The target is the N-terminal domain of an ImpA family protein from the type VI secretion system of Enterobacterales.

Target sequence: MHDEQILQVRTGGDPRSLPQFTALRDEMNKLTHPACPDIDWKQAEKLSLSLFEINGVELQTGAWYTLARSHLAQVSGLNEGLAILAAVLSYQWAQFWPQPVHARAEILSGLFQRV

Starting design, an 87-residue minibinder: DEEEVEELLEMMLFYFEELLGEGVRDPEEFDRLKKNLRIIFARLFAEIREELENGEEPPASMRLLMRKFFNGDRFEEVERRWRERNQ

Modelled complex:
């Protein structure tokens, strides 16, 4: 097997029916919670990795993974997440969820505002 | 407008150099950061530009999108420093 796709990124579709995505989304909703509850970044990382395996990489989970890694491992973690996003955007552009450009822009905006 | 997009990409790279590189730097890590950010934002800007060319009302100018992607006060400071560096 060649390593043409460095991370061997498999893209996925809509993850919203998966309980792992619901759990991850509930954790990440803490980012906007007025009580500012603590976020379990290790759990967010764990759920994201599970989703990559069972669903494939889609943009929302990829962005949340990148955020979690940046909190856990600073620049090194940020680069790990960004490499996954760059691969998906470069080689899998038409195949990953969500499809609307506005939704994609909003997801990436949320990531970069919180890094 | 390709020239505007290229300028915004260079400002974005400068912004992340300023944010993440001050103090302690690993040159290989920052080279990877720049490469990844360039890919991500070049694709994003191309997607947004294509939407505008299809005649849809754009929700925001490219500059307003950049303010949204970064903390607005920080973006204005980085923009000012970028222009000073390029005098």
């Amino acid at each position: 097997m060649h390593d043409e796709q460095i991370l061997q990124v498999r893209t996925g579709g809509d993850p919203r029916s998966l309980p792992q995505f619901t759990a991850l989304r509930d954790e990440m909703n803490k980012l906007t919670h007025p009580a500012c509850p603590d976020i379990d970044w290790k759990q967010a990382e764990k759920l994201s990795l599970s989703l990559f395996e069972i669903n494939g990489v889609e943009l929302q989970t990829g962005a949340w993974y990148t955020l979690a890694r940046s909190h856990l491992a600073q620049v090194s973690g940020l680069n790990e997440g960004l490499a996954i996003l760059a691969a998906v955007l470069s080689y899998q552009w038409a195949q990953f969820w969500p499809q609307p450009v506005h939704a994609r822009a909003e997801i990436l905006s949320g990531l970069f505002q919180r890094v | 407008d390709e020239e505007e997009v290229e300028e915004l990409l260079e400002m974005m790279l400068f912004y992340f150099e300023e944010l993440l590189g001050e103090g302690v730097r690993d040159p290989e890590e920052f080279d990877r950061l720049k490469k990844n950010l360039r890919i991500i934002f070049a694709r994003l800007f191309a997607e947004i530009r294509e939407e505008l060319e299809n005649g849809e009302e754009p929700p925001a100018s490219m500059r307003l999108l950049m303010r949204k992607f970064f903390n607005g006060d920080r973006f204005e400071e980085v923009e000012r420093r970028w222009r000073e560096r390029n005098q």

The site is a largely helical surface running from the target's Val75 to Val115. Leu78, Leu82, Leu85, Leu89, Trp93, Val101, Leu108 and Phe112 give it a hydrophobic character, with polar residues such as Asn79, Arg104, Ser109 and Gln113 among them. The binder lays its second helix along this surface, from Glu29 to Glu47, while its first helix contributes Phe16 and its third Lys68 and Phe69.

Every structure and outcome described here is computed rather than measured. Each round makes one or two swaps in the reference, the best design so far, and is compared with it.

## Round 1: positions 29 and 47

Swapping glutamate 29 to tyrosine and glutamate 47 to lysine makes the binder far less likely to bind, by the model. In the starting design, Glu29 rests against the target's Ser76 and makes a backbone hydrogen bond to Asn79, while Glu47 lies over the target's Trp93 and Val101. The variant cannot be placed reliably, so there are no new contacts to read. A lysine near the target's Arg104 might be repelled, but the swaps cannot be separated.

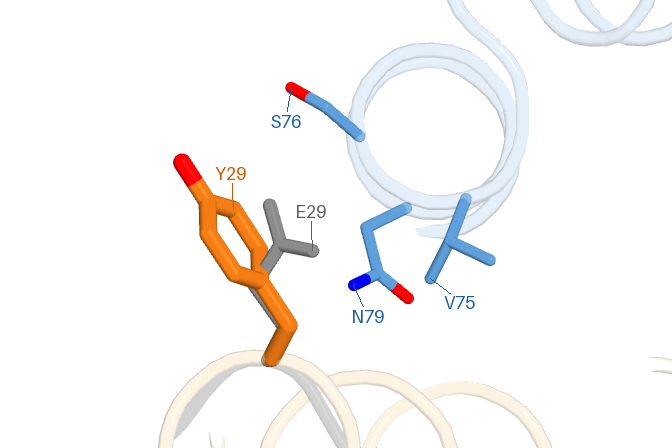
Glutamate 29 to tyrosine beside the target's Val75, Ser76 and Asn79, with the old side chain gray, the new one orange and the target's residues blue. The close-ups each come from a single predicted structure, whose polar contacts are dashed; some don't hold up in repeat predictions, and the text doesn't count them.

## Round 2: position 35

Changing lysine 35 to arginine is predicted to be neutral. Neither side chain, on the second helix, keeps in contact with the target, and the charge is conserved. Small gains elsewhere, such as the binder's Phe16 reaching the target's Val115, make no evident difference, and the starting design remains the reference.

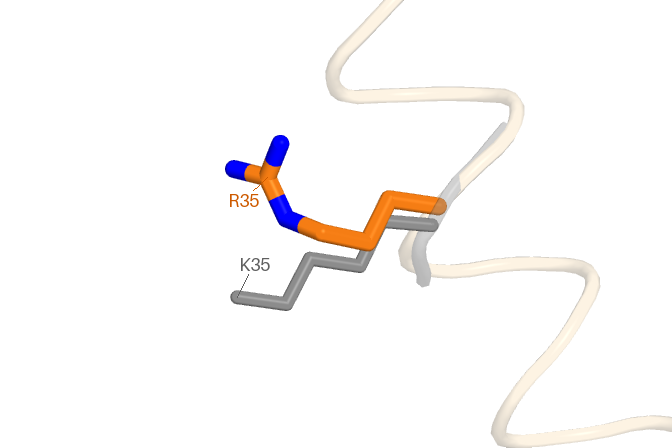
Lysine 35 to arginine, with no target residue near enough to draw.

## Round 3: positions 33 and 40

Predicted affinity is lower with leucine 33 to alanine and isoleucine 40 to methionine. Alanine keeps the backbone hydrogen bond to the target's Asn79 but cannot reach Leu78 as leucine did. Methionine still meets the target's Leu82, Leu85 and Leu89, yet gives up Ala86. Both swaps thin the hydrophobic packing of the second helix, so either could be responsible.

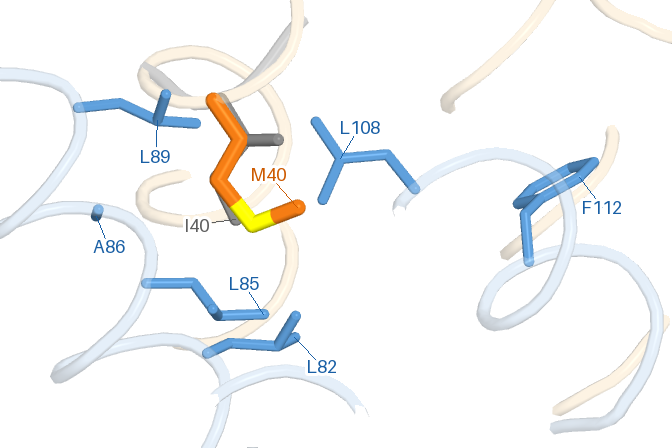
Isoleucine 40 to methionine among the target's Leu82, Leu85, Ala86 and Leu89.

## Round 4: position 39

Isoleucine 39 to tyrosine is predicted to be harmless, though no improvement. The ring keeps the contact with the target's Ala86 and extends to Ile6 and Ser90. Nearby, the binder's Arg43 trades its contact with the target's Trp93 for a hydrogen bond to the Tyr91 backbone. This position seems to have room for a larger residue without rewarding it, and the swap is not kept.

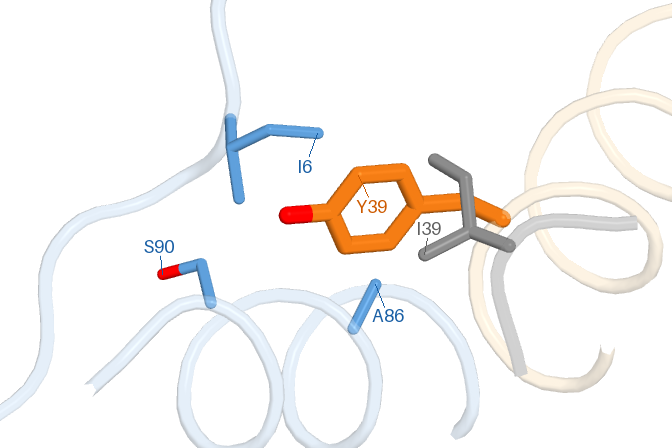
Isoleucine 39 to tyrosine with the target's Ile6, Ala86 and Ser90.

## Round 5: positions 40 and 47

Together, isoleucine 40 to aspartate and glutamate 47 to isoleucine are predicted to be severely deleterious. No trustworthy complex emerges. The binder's Ile40 normally nestles among the target's Leu82, Leu85, Ala86 and Leu89, where a carboxylate would shed its water and find no partner. That is a plausible cause, although removing the polar side chain beside the target's Trp93 and Val101 may also contribute.

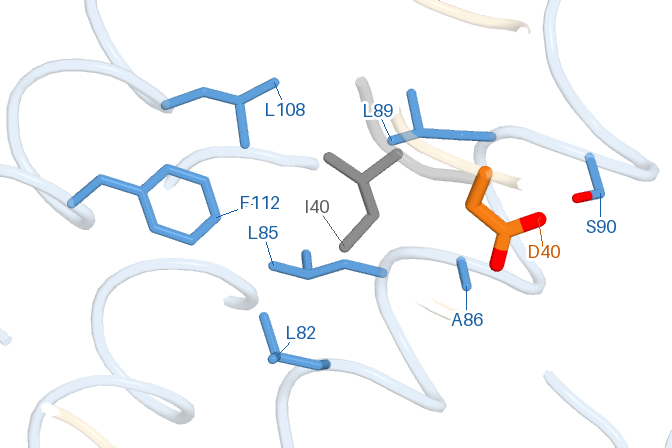
Isoleucine 40 to aspartate, laid onto the earlier design's pose, near the target's Leu82, Leu85, Ala86 and Leu89.

## Round 6: position 19

With leucine 19 to lysine, predicted affinity is higher. The leucine, on the first helix, had no lasting contact with the target. Lysine hydrogen-bonds to the backbone of the target's Phe112 and Gln113, at the end of a helix where free carbonyls tend to welcome a positive group. This apparently outweighs the loss of a backbone hydrogen bond from the binder's Lys68 to the target's Ser109. The variant becomes the reference.

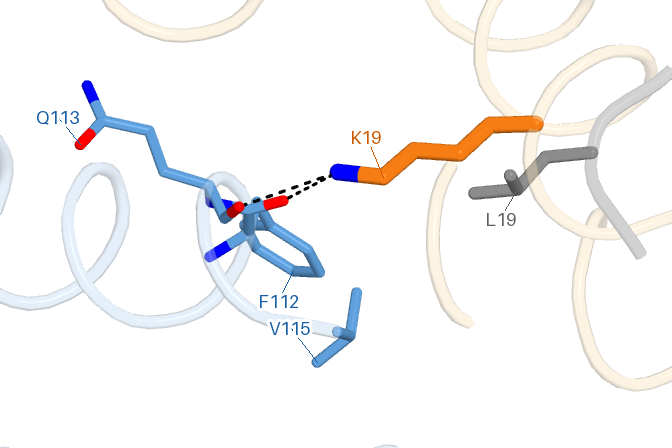
Leucine 19 to lysine beside the target's Phe112, Gln113 and Val115.

## Round 7: position 29

Replacing glutamate 29 with phenylalanine is expected to hurt. Glutamate lay against the target's Val75 and Ser76 with a backbone hydrogen bond to Asn79, whereas phenylalanine only grazes Asn79. The binder's Leu33 loses its own backbone hydrogen bond to that asparagine too. The ring probably unseats the start of the second helix, which would also fit the result with tyrosine in round 1.

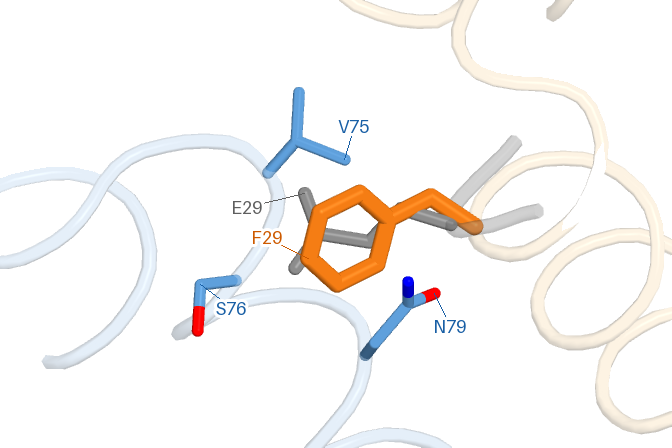
Glutamate 29 to phenylalanine near the target's Val75, Ser76 and Asn79.

## Round 8: positions 16 and 19

The pairing of phenylalanine 16 to glutamate with lysine 19 to glutamine is predicted to be harmful. Glu16 still touches the target's Phe112, but puts a charge where an aromatic ring was. Gln19 drops the lysine's hydrogen bonds to the target backbone. Each is a credible loss for the first helix, and their shares are unknown.

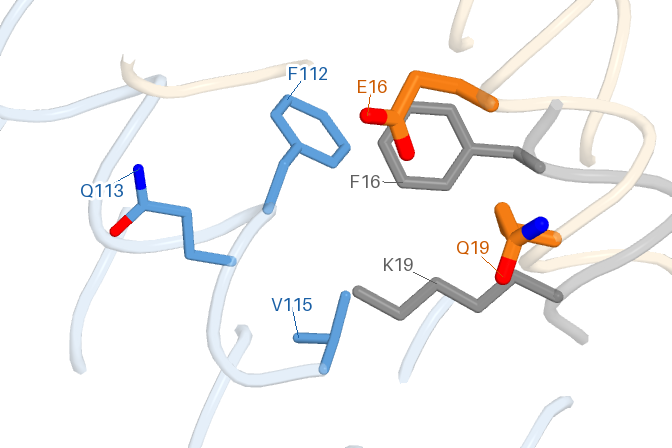
Lysine 19 to glutamine and phenylalanine 16 to glutamate, with the target's Phe112, Gln113 and Val115.

## Round 9: positions 41 and 68

Phenylalanine 41 to tryptophan, combined with lysine 68 to leucine, lowers predicted affinity. Tryptophan meets the target's Phe112 as phenylalanine did, adding bulk without a new partner. On the third helix, leucine keeps the backbone hydrogen bond to the target's Gln113 but cannot form the lysine's salt bridge with Glu106. Crowding or the lost charge pair could each explain the result.

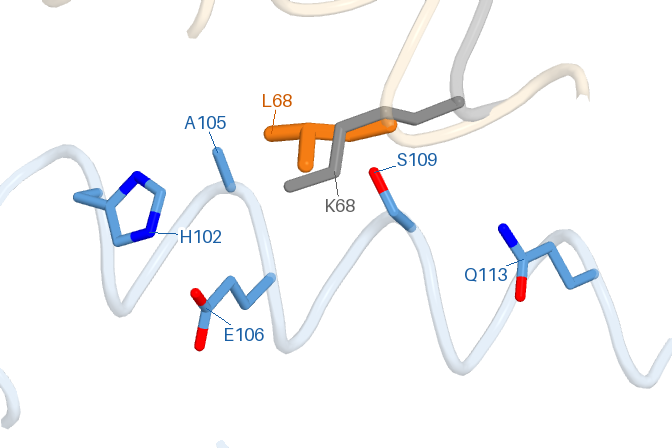
Lysine 68 to leucine near the target's Ala105, Glu106, Ser109 and Gln113.

## Round 10: positions 64 and 68

Leucine 64 to glutamate with lysine 68 to leucine is predicted to be beneficial. Position 64 stays clear of the target in both forms, and Leu68 merely brushes the target's Ser109, giving up the bonds to Glu106 and Gln113. The visible gains are on the first helix, where Phe16 reaches the target's Leu78 and Val115, and Lys19 bonds to the Val115 backbone.

Local contacts do not explain the improvement, and neither swap can take the credit alone. Leu68 is evidently acceptable in this setting, which casts suspicion on the tryptophan in round 9. Both swaps enter the reference.

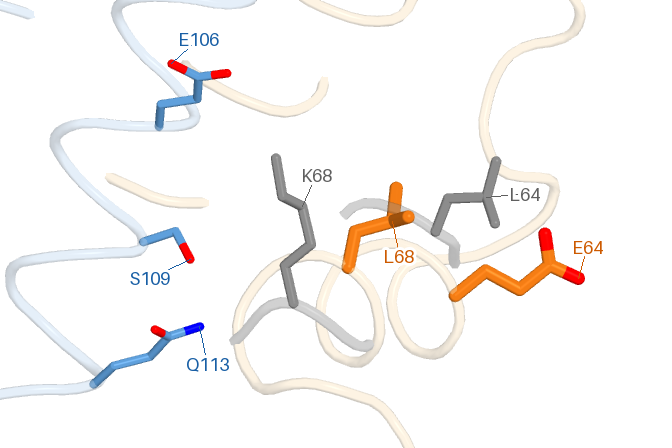
Lysine 68 to leucine and leucine 64 to glutamate, with the target's Glu106, Ser109 and Gln113.

## Round 11: positions 29 and 69

The design is less likely to bind, by the model, after glutamate 29 to methionine and phenylalanine 69 to glutamate. Methionine shifts from the target's Ser76 to Val75 and keeps the backbone hydrogen bond to Asn79, but loses the one made by the glutamate side chain. The binder's Phe69 covered the target's Leu108, Ser109 and Phe112, while Glu69 holds only Ser109. Uncovering that hydrophobic patch looks costly, though the pair of swaps leaves the cause open.

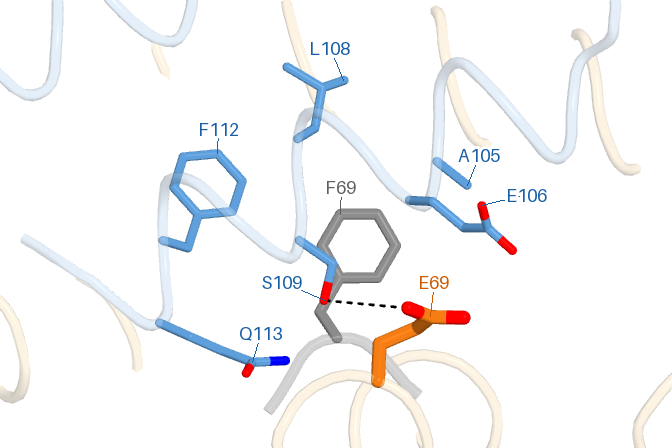
Phenylalanine 69 to glutamate facing the target's Leu108, Ser109, Phe112 and Gln113.

## Round 12: position 47

Glutamate 47 to glutamine is expected to help. Glutamate lay on the target's Trp93 and Val101 and formed a salt bridge with Arg104. Glutamine keeps that packing and hydrogen-bonds to Trp93, Arg104 and the backbone of Gln99. An amide can donate as well as accept hydrogen bonds and is cheaper to bury than a carboxylate, which probably suits this partly hydrophobic corner.

Elsewhere, the first-helix contacts gained in round 10 disappear, while the binder's Leu20 reaches the target's Phe112 and its Val24 reaches Val75. This variant is the new reference.

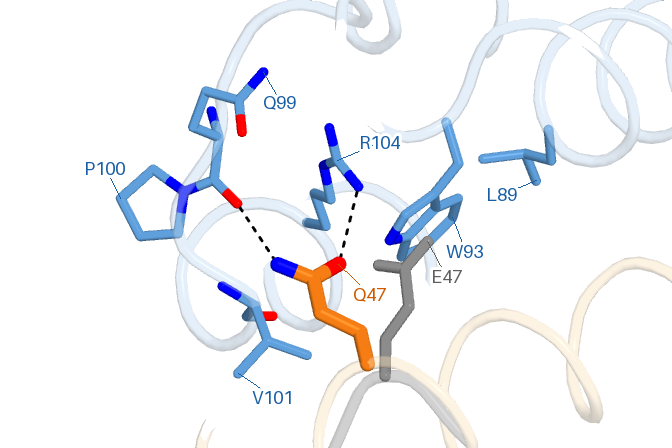
Glutamate 47 to glutamine among the target's Trp93, Gln99, Val101 and Arg104.

## Round 13: position 68

Predicted affinity is much lower with leucine 68 to phenylalanine. Leucine by now sits against the target's Ala105, Glu106 and Ser109, and the ring meets the same residues, even adding a backbone hydrogen bond to Ser109. However, the binder's Leu65, Gln47 and Leu20 lose packing against the target's Ala105, Arg104 and Phe112, respectively. The rigid ring may prop the helices away, although the local contacts give little warning of so large a drop.

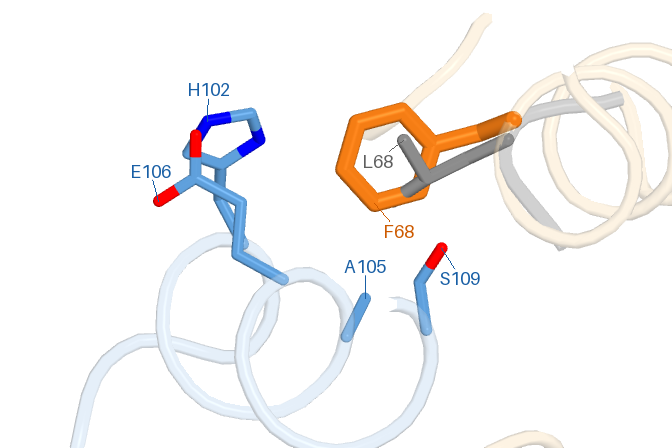
Leucine 68 to phenylalanine against the target's Ala105, Glu106 and Ser109.

## Round 14: positions 24 and 48

Trimming valine 24 to alanine and isoleucine 48 to valine is predicted to be very harmful. Ala24, in the loop after the first helix, no longer reaches the target's Val75. Val48 still touches the target's Val101, but the binder's Leu65 and Leu68 both come off Ala105. The smaller side chains may loosen the binder's own packing as well as the interface, and neither is tested alone.

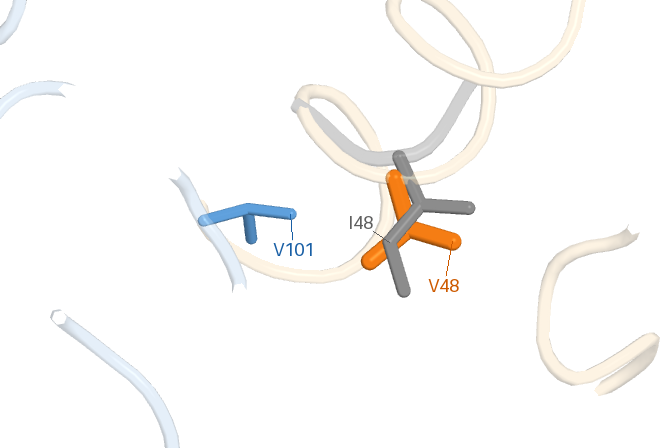
Isoleucine 48 to valine beside the target's Val101.

## Round 15: position 36

Asparagine 36 to isoleucine is predicted to be deleterious. Isoleucine keeps the asparagine's contacts with the target's Leu82 and Ala83 and adds Asn79, so it looks reasonable locally. Yet the binder's Leu20, Val24 and Leu65 lose their previous partners, with other contacts forming along the first helix. A branched side chain midway along the second helix may shift how the whole binder sits.

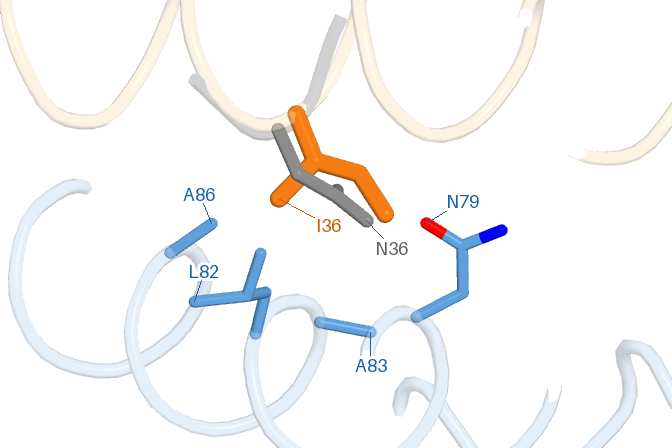
Asparagine 36 to isoleucine with the target's Asn79, Leu82 and Ala83.

## Round 16: positions 19 and 71

Making lysine 19 a glutamate and asparagine 71 a glycine is expected to hurt. In this reference Lys19 only skims the target's Phe112, and Glu19 is just as marginal at Val115. Glycine, in the loop after the third helix, loses most of the asparagine's contact with the target's Gln113. A negative charge near backbone carbonyls and a floppier loop are both possible causes.

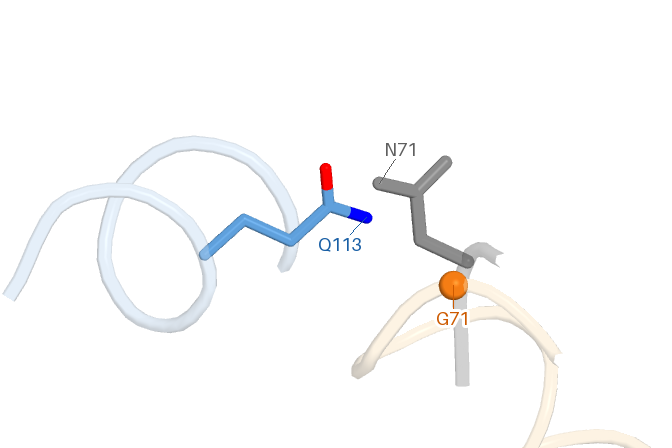
Asparagine 71 to glycine next to the target's Gln113.

## Round 17: position 37

Leucine 37 to isoleucine leaves the design far less likely to bind, by the model. Both isomers touch the target's Phe112, so that contact does not account for it. The binder's Leu20 comes away from Phe112, and its Glu29 and Arg32 lose a hydrogen bond and a packing contact, respectively, with the target's Asn79. Branching next to the backbone suits a helix less well and may disturb how the second helix sits.

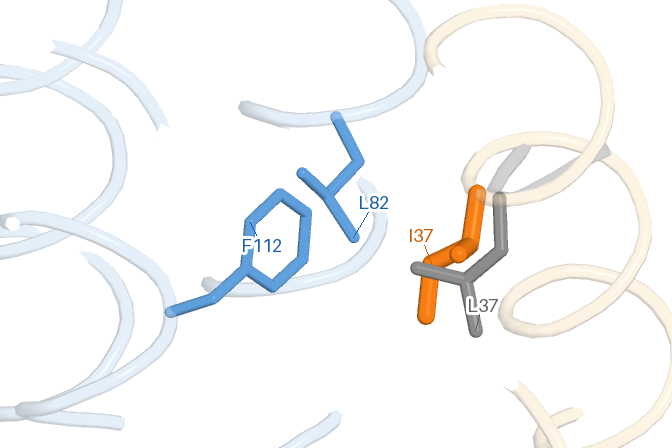
Leucine 37 to isoleucine near the target's Leu82 and Phe112.

## Round 18: position 69

Phenylalanine 69 to tyrosine is expected to hurt considerably. Phenylalanine spans the target's Ala105, Leu108, Ser109 and Phe112. Tyrosine keeps Ala105 and makes a backbone hydrogen bond to Ser109, but leaves Leu108 and Phe112. The added hydroxyl probably finds neither room nor a partner in this hydrophobic patch, the same one that glutamate abandoned in round 11.

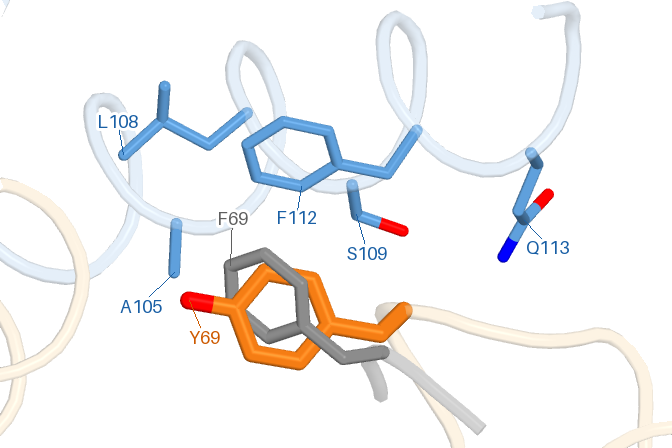
Phenylalanine 69 to tyrosine facing the target's Ala105, Leu108, Ser109 and Phe112.

## The final design

The best design is the one from round 12, carrying leucine 19 to lysine, glutamate 47 to glutamine, leucine 64 to glutamate and lysine 68 to leucine. It is far more likely to bind than the starting design, by the model, and its interface is predicted with confidence.

Final sequence: DEEEVEELLEMMLFYFEEKLGEGVRDPEEFDRLKKNLRIIFARLFAQIREELENGEEPPASMRELMRLFFNGDRFEEVERRWRERNQ

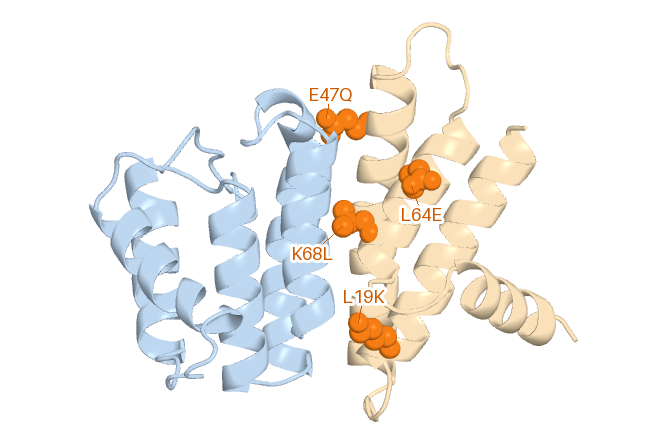
The whole final complex, with the target pale blue, the binder pale orange and the side chains that differ from the start as orange spheres.

## What this target wants

The predictions favor a closely fitted hydrophobic center. The binder's Ile40 sits among the target's Leu82, Ala86 and Leu89, with its Leu44 against Trp93, Val101 and Leu108. The target's Phe112 gathers the binder's Phe16, Leu20, Leu37, Phe41 and Phe69. Shape matters here, and single swaps point clearly to leucine at 37, phenylalanine at 69 and leucine over phenylalanine at 68.

Around that center, the predictions favor polar side chains on the binder: glutamate at 29 for the target's Asn79, glutamine at 47 for Trp93, Gln99 and Arg104, and asparagine over isoleucine at 36. Lysine is preferred at 19, near the end of the target's last helix, though its hydrogen bonds do not persist in the final model. Glu64 is supported only in company with Leu68, while positions 35 and 39 tolerate the swaps tried.

The things to avoid are an aromatic ring at 29 or 68, an added hydroxyl at 69 and isoleucine at 36 or 37. Paired swaps also argue, less firmly, against charges at 16, 40 and 69, tryptophan at 41, and smaller side chains at 24, 33 and 48.